The target is a HEPN domain-containing protein.

Target sequence: MIKIEIAEHINQYEYNEKVIEWCQSSEFPYYDWVIIITFYSALHKIDCCLHQIGLTDRDITSFRNEAKYGHQARNYEVMLNFKEIKQDYITLYTECRKLRYDQYKLNDISKEDLESFINIWYNKIKPFSLSKRSNSSKEIKRRRYKRKI

Starting minibinder sequence: MDPTDERRRRASRFFIAFFAAVLADGTMPPKDDPEAMAAYAQRVLADYGFEGYRVRPVPGDPDLLEVRDEDGRTFPLPILIVLAMVNIARAERQ

Structure prediction before any mutation:
């Protein structure tokens, strides 16, 4: 059930980490692109954490609020469940969207800009652990079940 | 303006435009070998307004493709980047 979804997100996270590492070690100069990949690495880490509290991929992307889909639904779950890192995640999301959708407004992203992005926001999310939150997982599943009704 | 910075900005615009095309396309390459990946990238470019672009494997480098634009300028396109784009497009469709 959720174990299969967690394994798939771990694989994508590990692949994205390899890409980021390659970009940094090879001096890959397209730093705005590396920011985009970094956000998606954070997204998979976040989905692993949401799975650990009992949410399926469907719950994350469409379930809790039928008016919210995709990233909006995930952002809601992050803001509700992961208050410690919510602002860091939303900042990654917002900056990634700017780079994807405002192409003719592309800023000249420097190496230092990328390093700040990773060090300030991504590195807070990367080590985020739910080991301290095992009891919360049981509570979240219970609340979520009742809400469905 | 530093000519190196202008070249970098042009390449970044290409990667973002190509990523937008991969996202809109929504398909996966049938295989991940260099020839299949080059064919996939060239087809996506052609379908999304970049008909004059050519993509080929770099001889002797199994990890790298080369993109040539209509003006004859070349850009490296690492296969791992194309696969990352494809994986992001898959995540967006969930």
């Amino acid at each position: 059930m959720i174990k299969i979804e967690i394994a798939e997100h771990i694989n994508q996270y590990e692949y994205n980490e390899k890409v980021i590492e390659w970009c940094q070690s090879s001096e890959f100069p397209y730093y705005d692109w590396v920011i985009i990949i970094t956000f998606y690495s954070a997204l998979h880490k976040i989905d692993c954490c949401l799975h650990q509290i009992g949410l399926t991929d469907r719950d994350i992307t469409s379930f809790r609020n039928e008016a919210k889909y995709g990233h909006q639904a995930r952002n809601y779950e992050v803001m509700l469940n992961f208050k410690e890192i919510k602002q860091d995640y939303i900042t990654l999301y917002t900056e990634c969207r700017k780079l994807r959708y405002d192409q003719y407004k592309l800023n000249d992203i420097s190496k230092e800009d990328l390093e700040s992005f990773i060090n300030i926001w991504y590195n807070k999310i990367k080590p985020f652990s739910l080991s301290k939150r095992s009891n919360s997982s049981k509570e979240i599943k219970r609340r979520r079940y009742k809400r469905k009704i | 303006m530093d000519p190196t910075d202008e070249r970098r900005r042009r390449a970044s615009r290409f990667f973002i435009a190509f990523f937008a095309a991969v996202l809109a396309d929504g398909t996966m390459p049938p295989k991940d070998d260099p020839e299949a990946m080059a064919a996939y990238a060239q087809r996506v470019l052609a379908d999304y307004g970049f008909e004059g672009y050519r993509v080929r494997p770099v001889p002797g480098d199994p990890d790298l493709l080369e993109v040539r634009d209509e003006d004859g300028r070349t850009f490296p396109l690492p296969i791992l980047i194309v696969l990352a784009m494809v994986n992001i497009a898959r995540a967006e469709r969930q």

All structures and binding effects described here come from prediction, and none has been measured.

## Trial 1: Ala91Phe

With Ala91Phe, the modelled interaction gets stronger. Alanine at this position, in the binder's third helix, only grazes the target's His44. Phenylalanine reaches Ile4, Tyr40, Leu43 and His44, so it probably helps by covering a largely hydrophobic patch that a methyl group leaves exposed. Contacts also shift around the target's Phe28 and Tyr30. This design becomes the parent, the best so far and the base for further mutations.

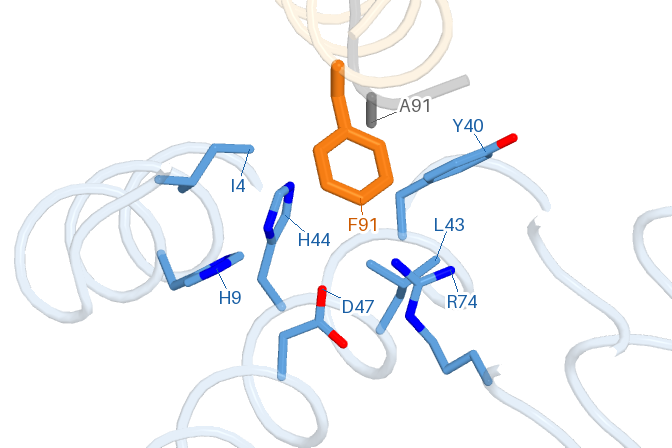
Ala91Phe is shown with the old side chain in gray, the new one in orange and target residues, including Ile4, Tyr40, Leu43 and His44, in blue. Here and below, any dashes link polar atoms that lie close in one sampled model; the text goes by what most predictions agree on, which may be fewer bonds.

## Trial 2: Ala11Gly/Met85Ile

Ala11Gly/Met85Ile is expected to enhance affinity. In the binder's first helix, Ala11 rests against the target's Phe28, whereas glycine only brushes Tyr30. In the third helix, Ile85 keeps methionine's contact with the target's Trp33, using a less flexible side chain. Elsewhere, binder Pro78 and Ile81 replace other residues against the target's Phe28, and binder Asn87 gains a hydrogen bond to target Gln12. Neither mutation can be credited alone, and both are carried forward.

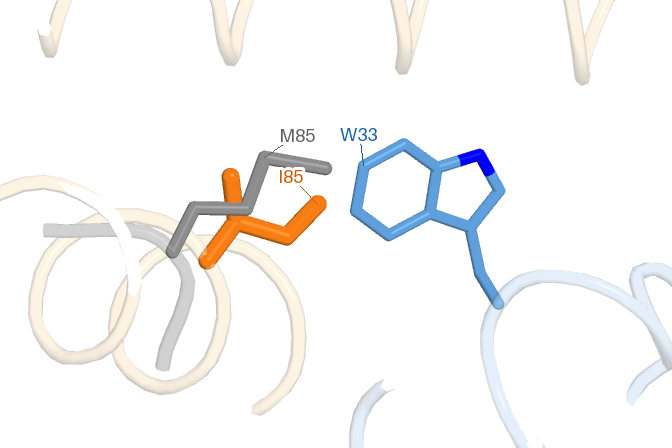
Met85Ile is shown beside the target's Trp33.

## Trial 3: Leu23Glu/Ile88Val

Leu23Glu/Ile88Val weakens the modelled interaction. The binder's Ile88, in the third helix, lies against the target's Ile37 and Tyr40, and the shorter valine keeps only Tyr40. In the first helix, Leu23 has no steady target contact, and glutamate only skims the target's Arg100, without a salt bridge. Lost hydrophobic packing is a plausible cause, though the two effects are not separated. The parent stays.

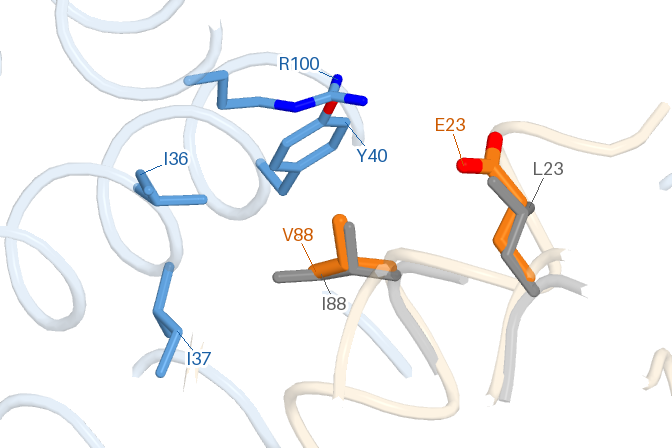
Leu23Glu/Ile88Val is shown with the target's Ile36, Ile37, Tyr40 and Arg100.

## Trial 4: Phe15Leu

Predicted affinity is essentially unchanged by Phe15Leu. From the binder's first helix, phenylalanine meets the target's aromatic cluster of Phe28, Tyr30 and Trp33. Leucine gives up Phe28 but holds the other two, which suggests that an aliphatic side chain is enough here. The mutation is not adopted in this trial.

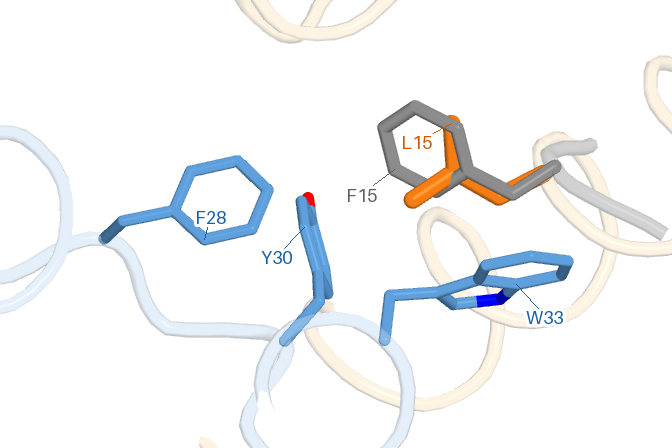
Phe15Leu is shown among the target's Phe28, Tyr30 and Trp33.

## Trial 5: Ala84Phe

Ala84Phe makes the modelled interaction much weaker. The binder's Ala84, in the third helix, fits against the target's Val19 and Ile37. Phenylalanine trades Val19 for Asn16 and Tyr40, while binder Leu83 loses target Tyr15 and binder Asn87 loses its hydrogen bond to target Gln12. The ring seems too large for this close approach and may displace its neighbours. The parent keeps alanine.

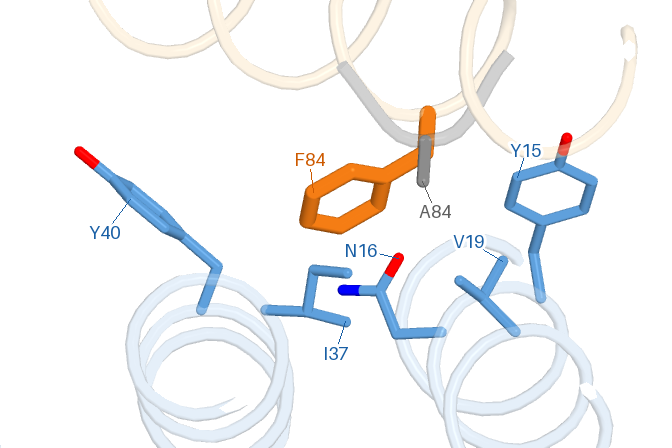
Ala84Phe is shown with the target's Tyr15, Asn16, Val19, Ile37 and Tyr40.

## Trial 6: Phe15Leu/Ile16Tyr

For Phe15Leu/Ile16Tyr, the prediction is enhanced affinity. Binder Leu15 again keeps the target's Tyr30 and Trp33 while releasing Phe28. Next to it, Ile16 makes only glancing contact with the target's Trp33 and Gln103. Tyrosine settles against Trp33, Ile36 and Leu99, and hydrogen-bonds to Asp32 and the backbone of Leu99.

Since Phe15Leu alone was neutral in the same parent, the gain most likely comes from Tyr16, whose ring and hydroxyl suit a site that is both hydrophobic and polar. Both mutations enter the parent.

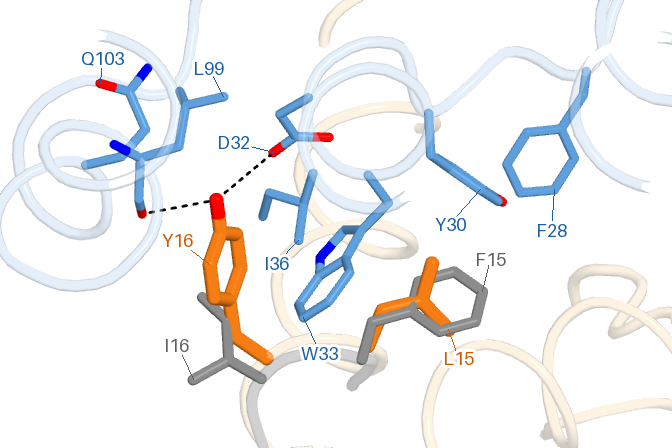
Phe15Leu/Ile16Tyr is shown with target residues including Tyr30, Asp32, Trp33, Ile36 and Leu99.

## Trial 7: Leu80Pro/Ile88Val

The modelled interaction gets weaker with Leu80Pro/Ile88Val. In the binder's third helix, Pro80 preserves the backbone hydrogen bond to the target's Tyr15 but loses leucine's contacts with Val19 and Trp22. Binder Val88 again falls short of target Ile37. Both mutations remove hydrophobic contact, so either could be responsible, and neither is kept.

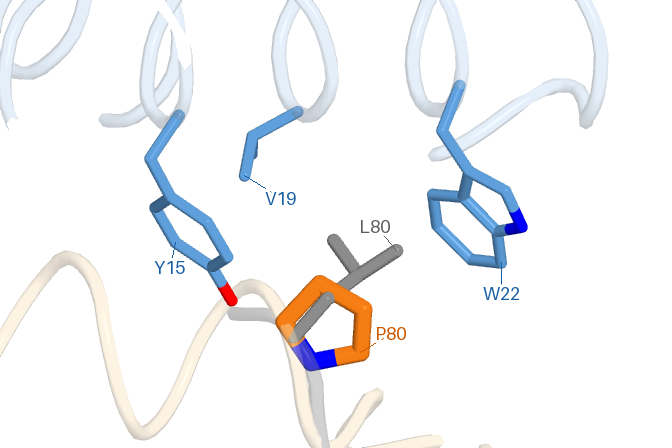
Leu80Pro is shown beside the target's Tyr15, Val19 and Trp22.

## Trial 8: Ile81Leu/Gln94Arg

Ile81Leu/Gln94Arg leaves the modelled interaction about as strong as before. At binder position 81, in the third helix, the contact moves from the target's Phe28 to Tyr30. At the binder's C-terminus, Gln94 touches target Ile2, whereas arginine sits near the like-charged Arg74. Binder Pro76 picks up the target's Phe28 and a backbone hydrogen bond to Tyr30, while binder Ala84 loses target Val19. Gains and losses may cancel, and the parent stands.

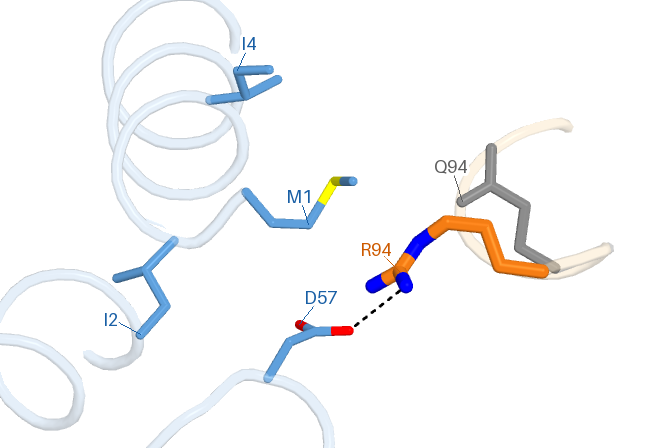
Gln94Arg is shown with the target's Met1, Ile2, Ile4 and Asp57.

## Trial 9: Ala84Phe/Gln94Arg

Ala84Phe/Gln94Arg is expected to reduce affinity. Binder Phe84 leaves the target's Val19 and spreads across Asn16, Trp33, Ile36, Ile37 and Tyr40, while Arg94 loses Ile2 and finds no steady partner. The binder's Leu83, Asn87 and Ile88 lose their packing against target Tyr15, Gln12 and Ile37, respectively. As in trial 5, the ring appears to gain contacts at its neighbours' expense. The pair is dropped.

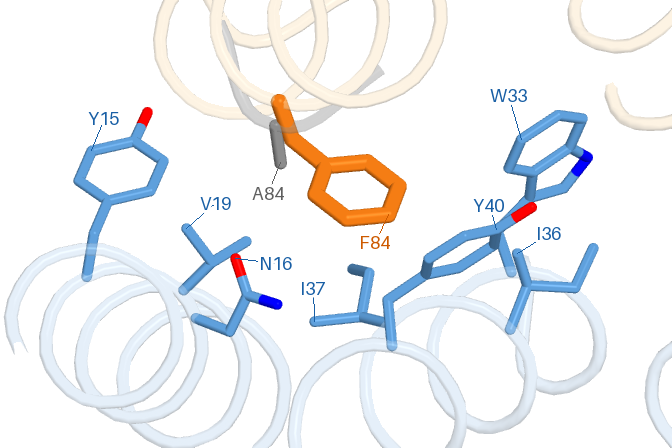
Ala84Phe is shown with target residues including Asn16, Trp33, Ile36, Ile37 and Tyr40.

## Trial 10: Pro76Ile

Pro76Ile makes no appreciable difference to predicted affinity. Neither proline nor isoleucine at this position in the binder's third strand contacts the target steadily, which probably explains the tolerance. The adjacent Leu77 gains contact with the target's Tyr30, to no evident benefit. Proline remains in the parent.

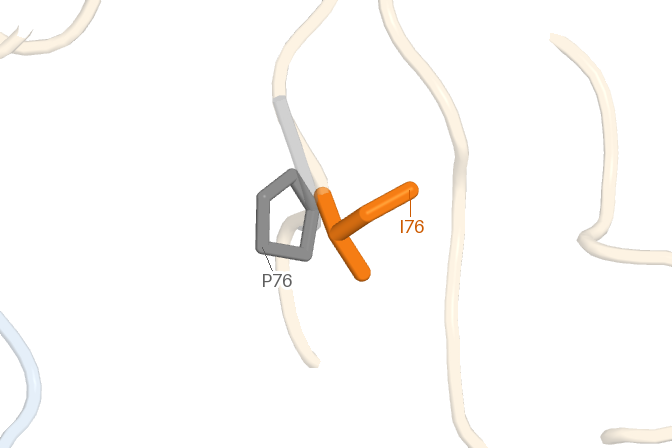
Pro76Ile is shown with no target residue close enough to be drawn.

## Trial 11: Leu83Met

The modelled interaction holds steady with Leu83Met. Leucine and methionine both reach from the binder's third helix to the target's Tyr15. They are hydrophobic and similar in size, and seem to cover the ring equally well. The parent retains leucine.

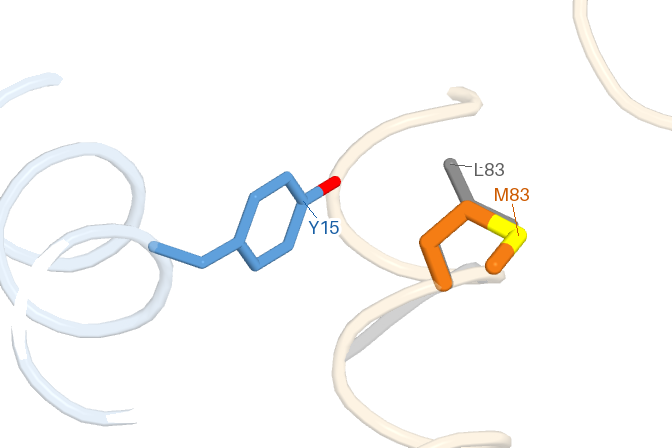
Leu83Met is shown next to the target's Tyr15.

## Trial 12: Pro3Val/Ala84Phe

Pro3Val/Ala84Phe is expected to reduce affinity sharply. Binder position 3, early in the first helix, has no steady target contact as either residue. Phe84 again leaves the target's Val19 to span the surface from Asn16 to Tyr40, and binder Leu83 and Ile88 lose target Tyr15 and Ile37. Given trial 5, crowding at position 84 is the likely cause. The parent is unchanged.

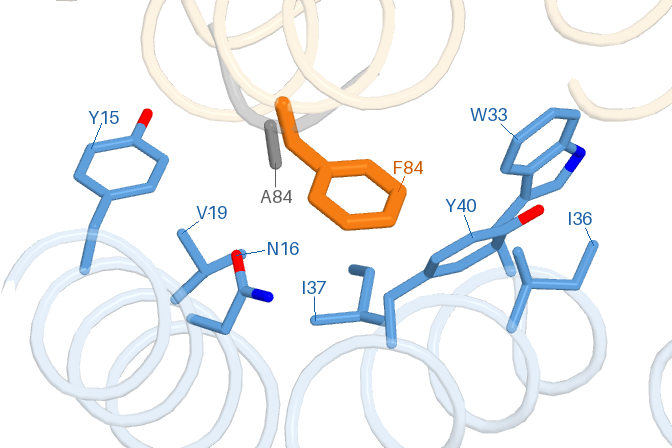
Ala84Phe is shown with target residues including Tyr15, Val19, Ile37 and Tyr40.

## Trial 13: Arg8Leu/Ala84Phe

A weaker modelled interaction follows from Arg8Leu/Ala84Phe. In the binder's first helix, Leu8 keeps arginine's contacts with the target's loop residues Pro29 and Tyr30. Phe84 takes the same position as in trial 12, binder Leu83 and Ile88 suffer the same losses, and binder Phe91 also leaves target Ile4. Crowding again fits, although the contacts do not explain why the penalty is smaller than in that trial. Neither mutation is carried forward.

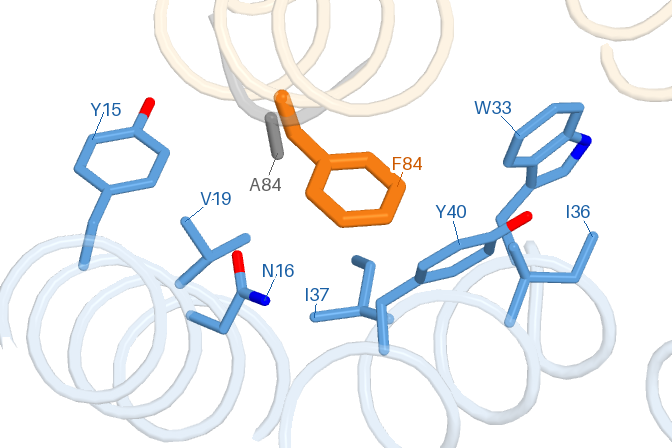
Ala84Phe is shown with target residues including Tyr15, Asn16, Trp33 and Ile37.

## Trial 14: Leu80Ile

With Leu80Ile, predicted affinity stays much the same. Isoleucine preserves the binder's backbone hydrogen bond to the target's Tyr15 and, unlike proline in trial 7, the contacts with Val19 and Trp22. Binder Ile81 now touches that tryptophan too. Either branched side chain seems able to cover this hydrophobic surface, and the parent keeps leucine.

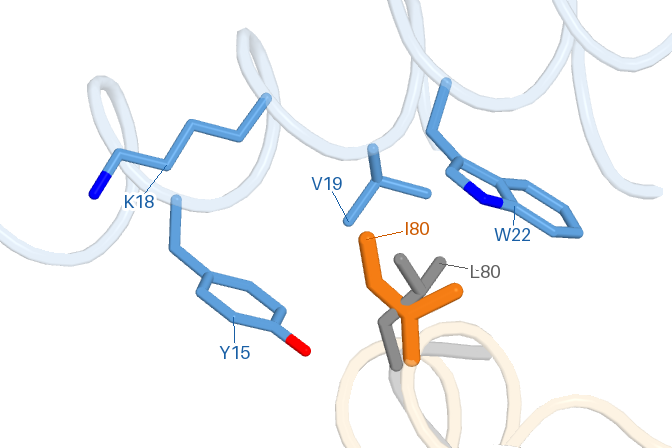
Leu80Ile is shown with the target's Tyr15, Lys18, Val19 and Trp22.

## Trial 15: Arg8Phe/Ile88Trp

Arg8Phe/Ile88Trp greatly weakens the modelled interaction. Binder Phe8 retains the target's Pro29 and Tyr30. Trp88 gives up target Ile37, adds Trp33, Ile36 and Arg100, and hydrogen-bonds to Tyr40 while still lying against it. Meanwhile, binder Phe19, Ala84 and Phe91 lose target Arg100, Val19 and Ile4, respectively. The bulky indole may disturb the surrounding fit, though it is not tested alone. The parent stays.

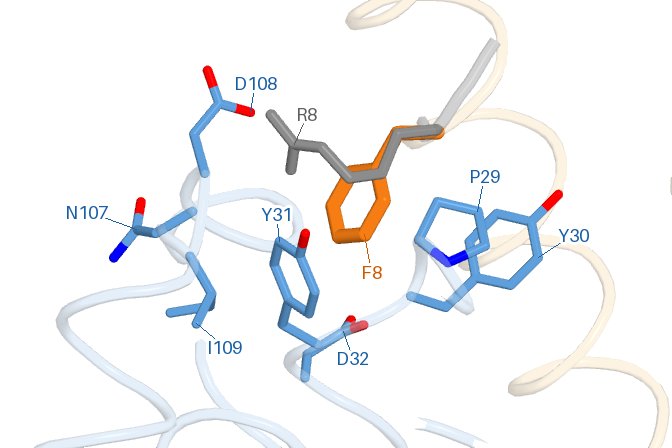
Arg8Phe is shown with target residues including Pro29, Tyr30 and Asp108.

## Trial 16: Leu15Phe/Ile88Arg

A large reduction in affinity is expected from Leu15Phe/Ile88Arg. Binder Phe15 regains the target's Phe28, reversing a swap that was neutral in an earlier parent. Arg88 keeps target Tyr40 but exchanges Ile37 for Ile36 and brings a positive charge close to Arg100. Binder Phe19 and Ala84 lose target Arg100 and Val19, and binder Glu92 loses its hydrogen bond to target His71. A long, charged side chain on a hydrophobic surface, near a like charge, is the likelier cause. The pair is not kept.

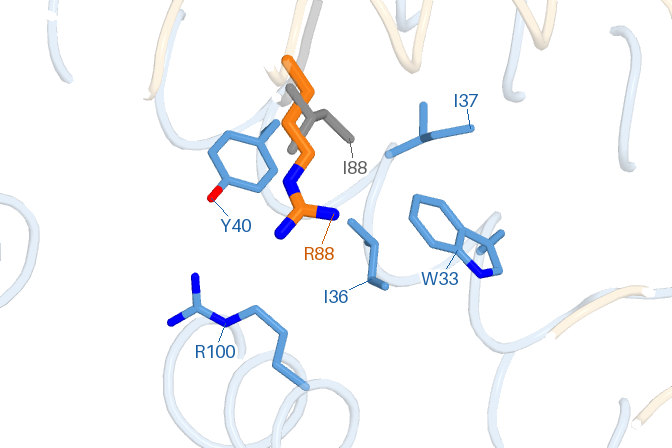
Ile88Arg is shown with the target's Trp33, Ile36, Ile37, Tyr40 and Arg100.

## The final design and the target's preferences

The best design is the one from trial 6, carrying Ala11Gly/Phe15Leu/Ile16Tyr/Met85Ile/Ala91Phe. Its interface is confidently modelled, and its predicted affinity is far higher than that of the starting design.

Final sequence: MDPTDERRRRGSRFLYAFFAAVLADGTMPPKDDPEAMAAYAQRVLADYGFEGYRVRPVPGDPDLLEVRDEDGRTFPLPILIVLAIVNIARFERQ

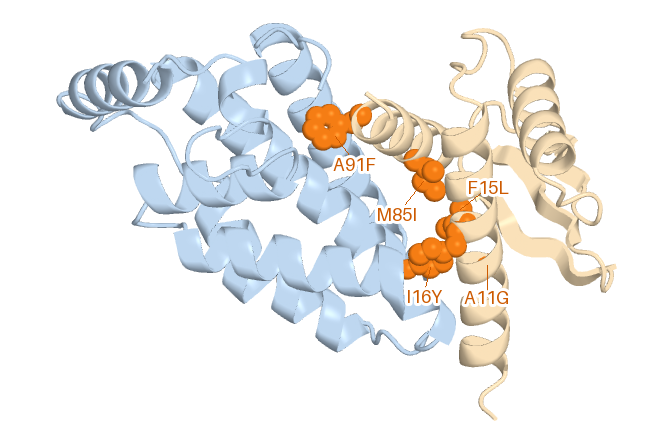
The final complex is shown with the target in pale blue, the binder in pale orange and the side chains that differ from the start as orange spheres.

The predictions favor aromatic residues at two binder positions that start with little contact. Phe91 covers the target's Ile4, Tyr40, Leu43 and His44, and Tyr16 combines packing around target Trp33 with hydrogen bonds to Asp32 and the Leu99 backbone.

Elsewhere, they favor hydrophobic side chains of matching size: alanine at binder position 84, isoleucine at 88, leucine or isoleucine at 80, leucine or methionine at 83, and leucine or phenylalanine at 15. Binder Phe19 and Ile85 add cover for target Trp33. Polar contacts complete the modelled interface, although no trial mutates the binder residues that make them: Arg9 pairs with target Asp108, Ser12 with Asp32, Asn87 with Gln12, and Glu92 with Tyr40, His71 and Arg100.

The clearest thing to avoid is phenylalanine at binder position 84, which lowers predicted affinity in every design that carries it. Valine, tryptophan or arginine at 88 and proline at 80 also appear only in designs predicted to be weaker, though always alongside another mutation. On this target, the predictions favor adding bulk only where it fits without displacing neighbouring contacts.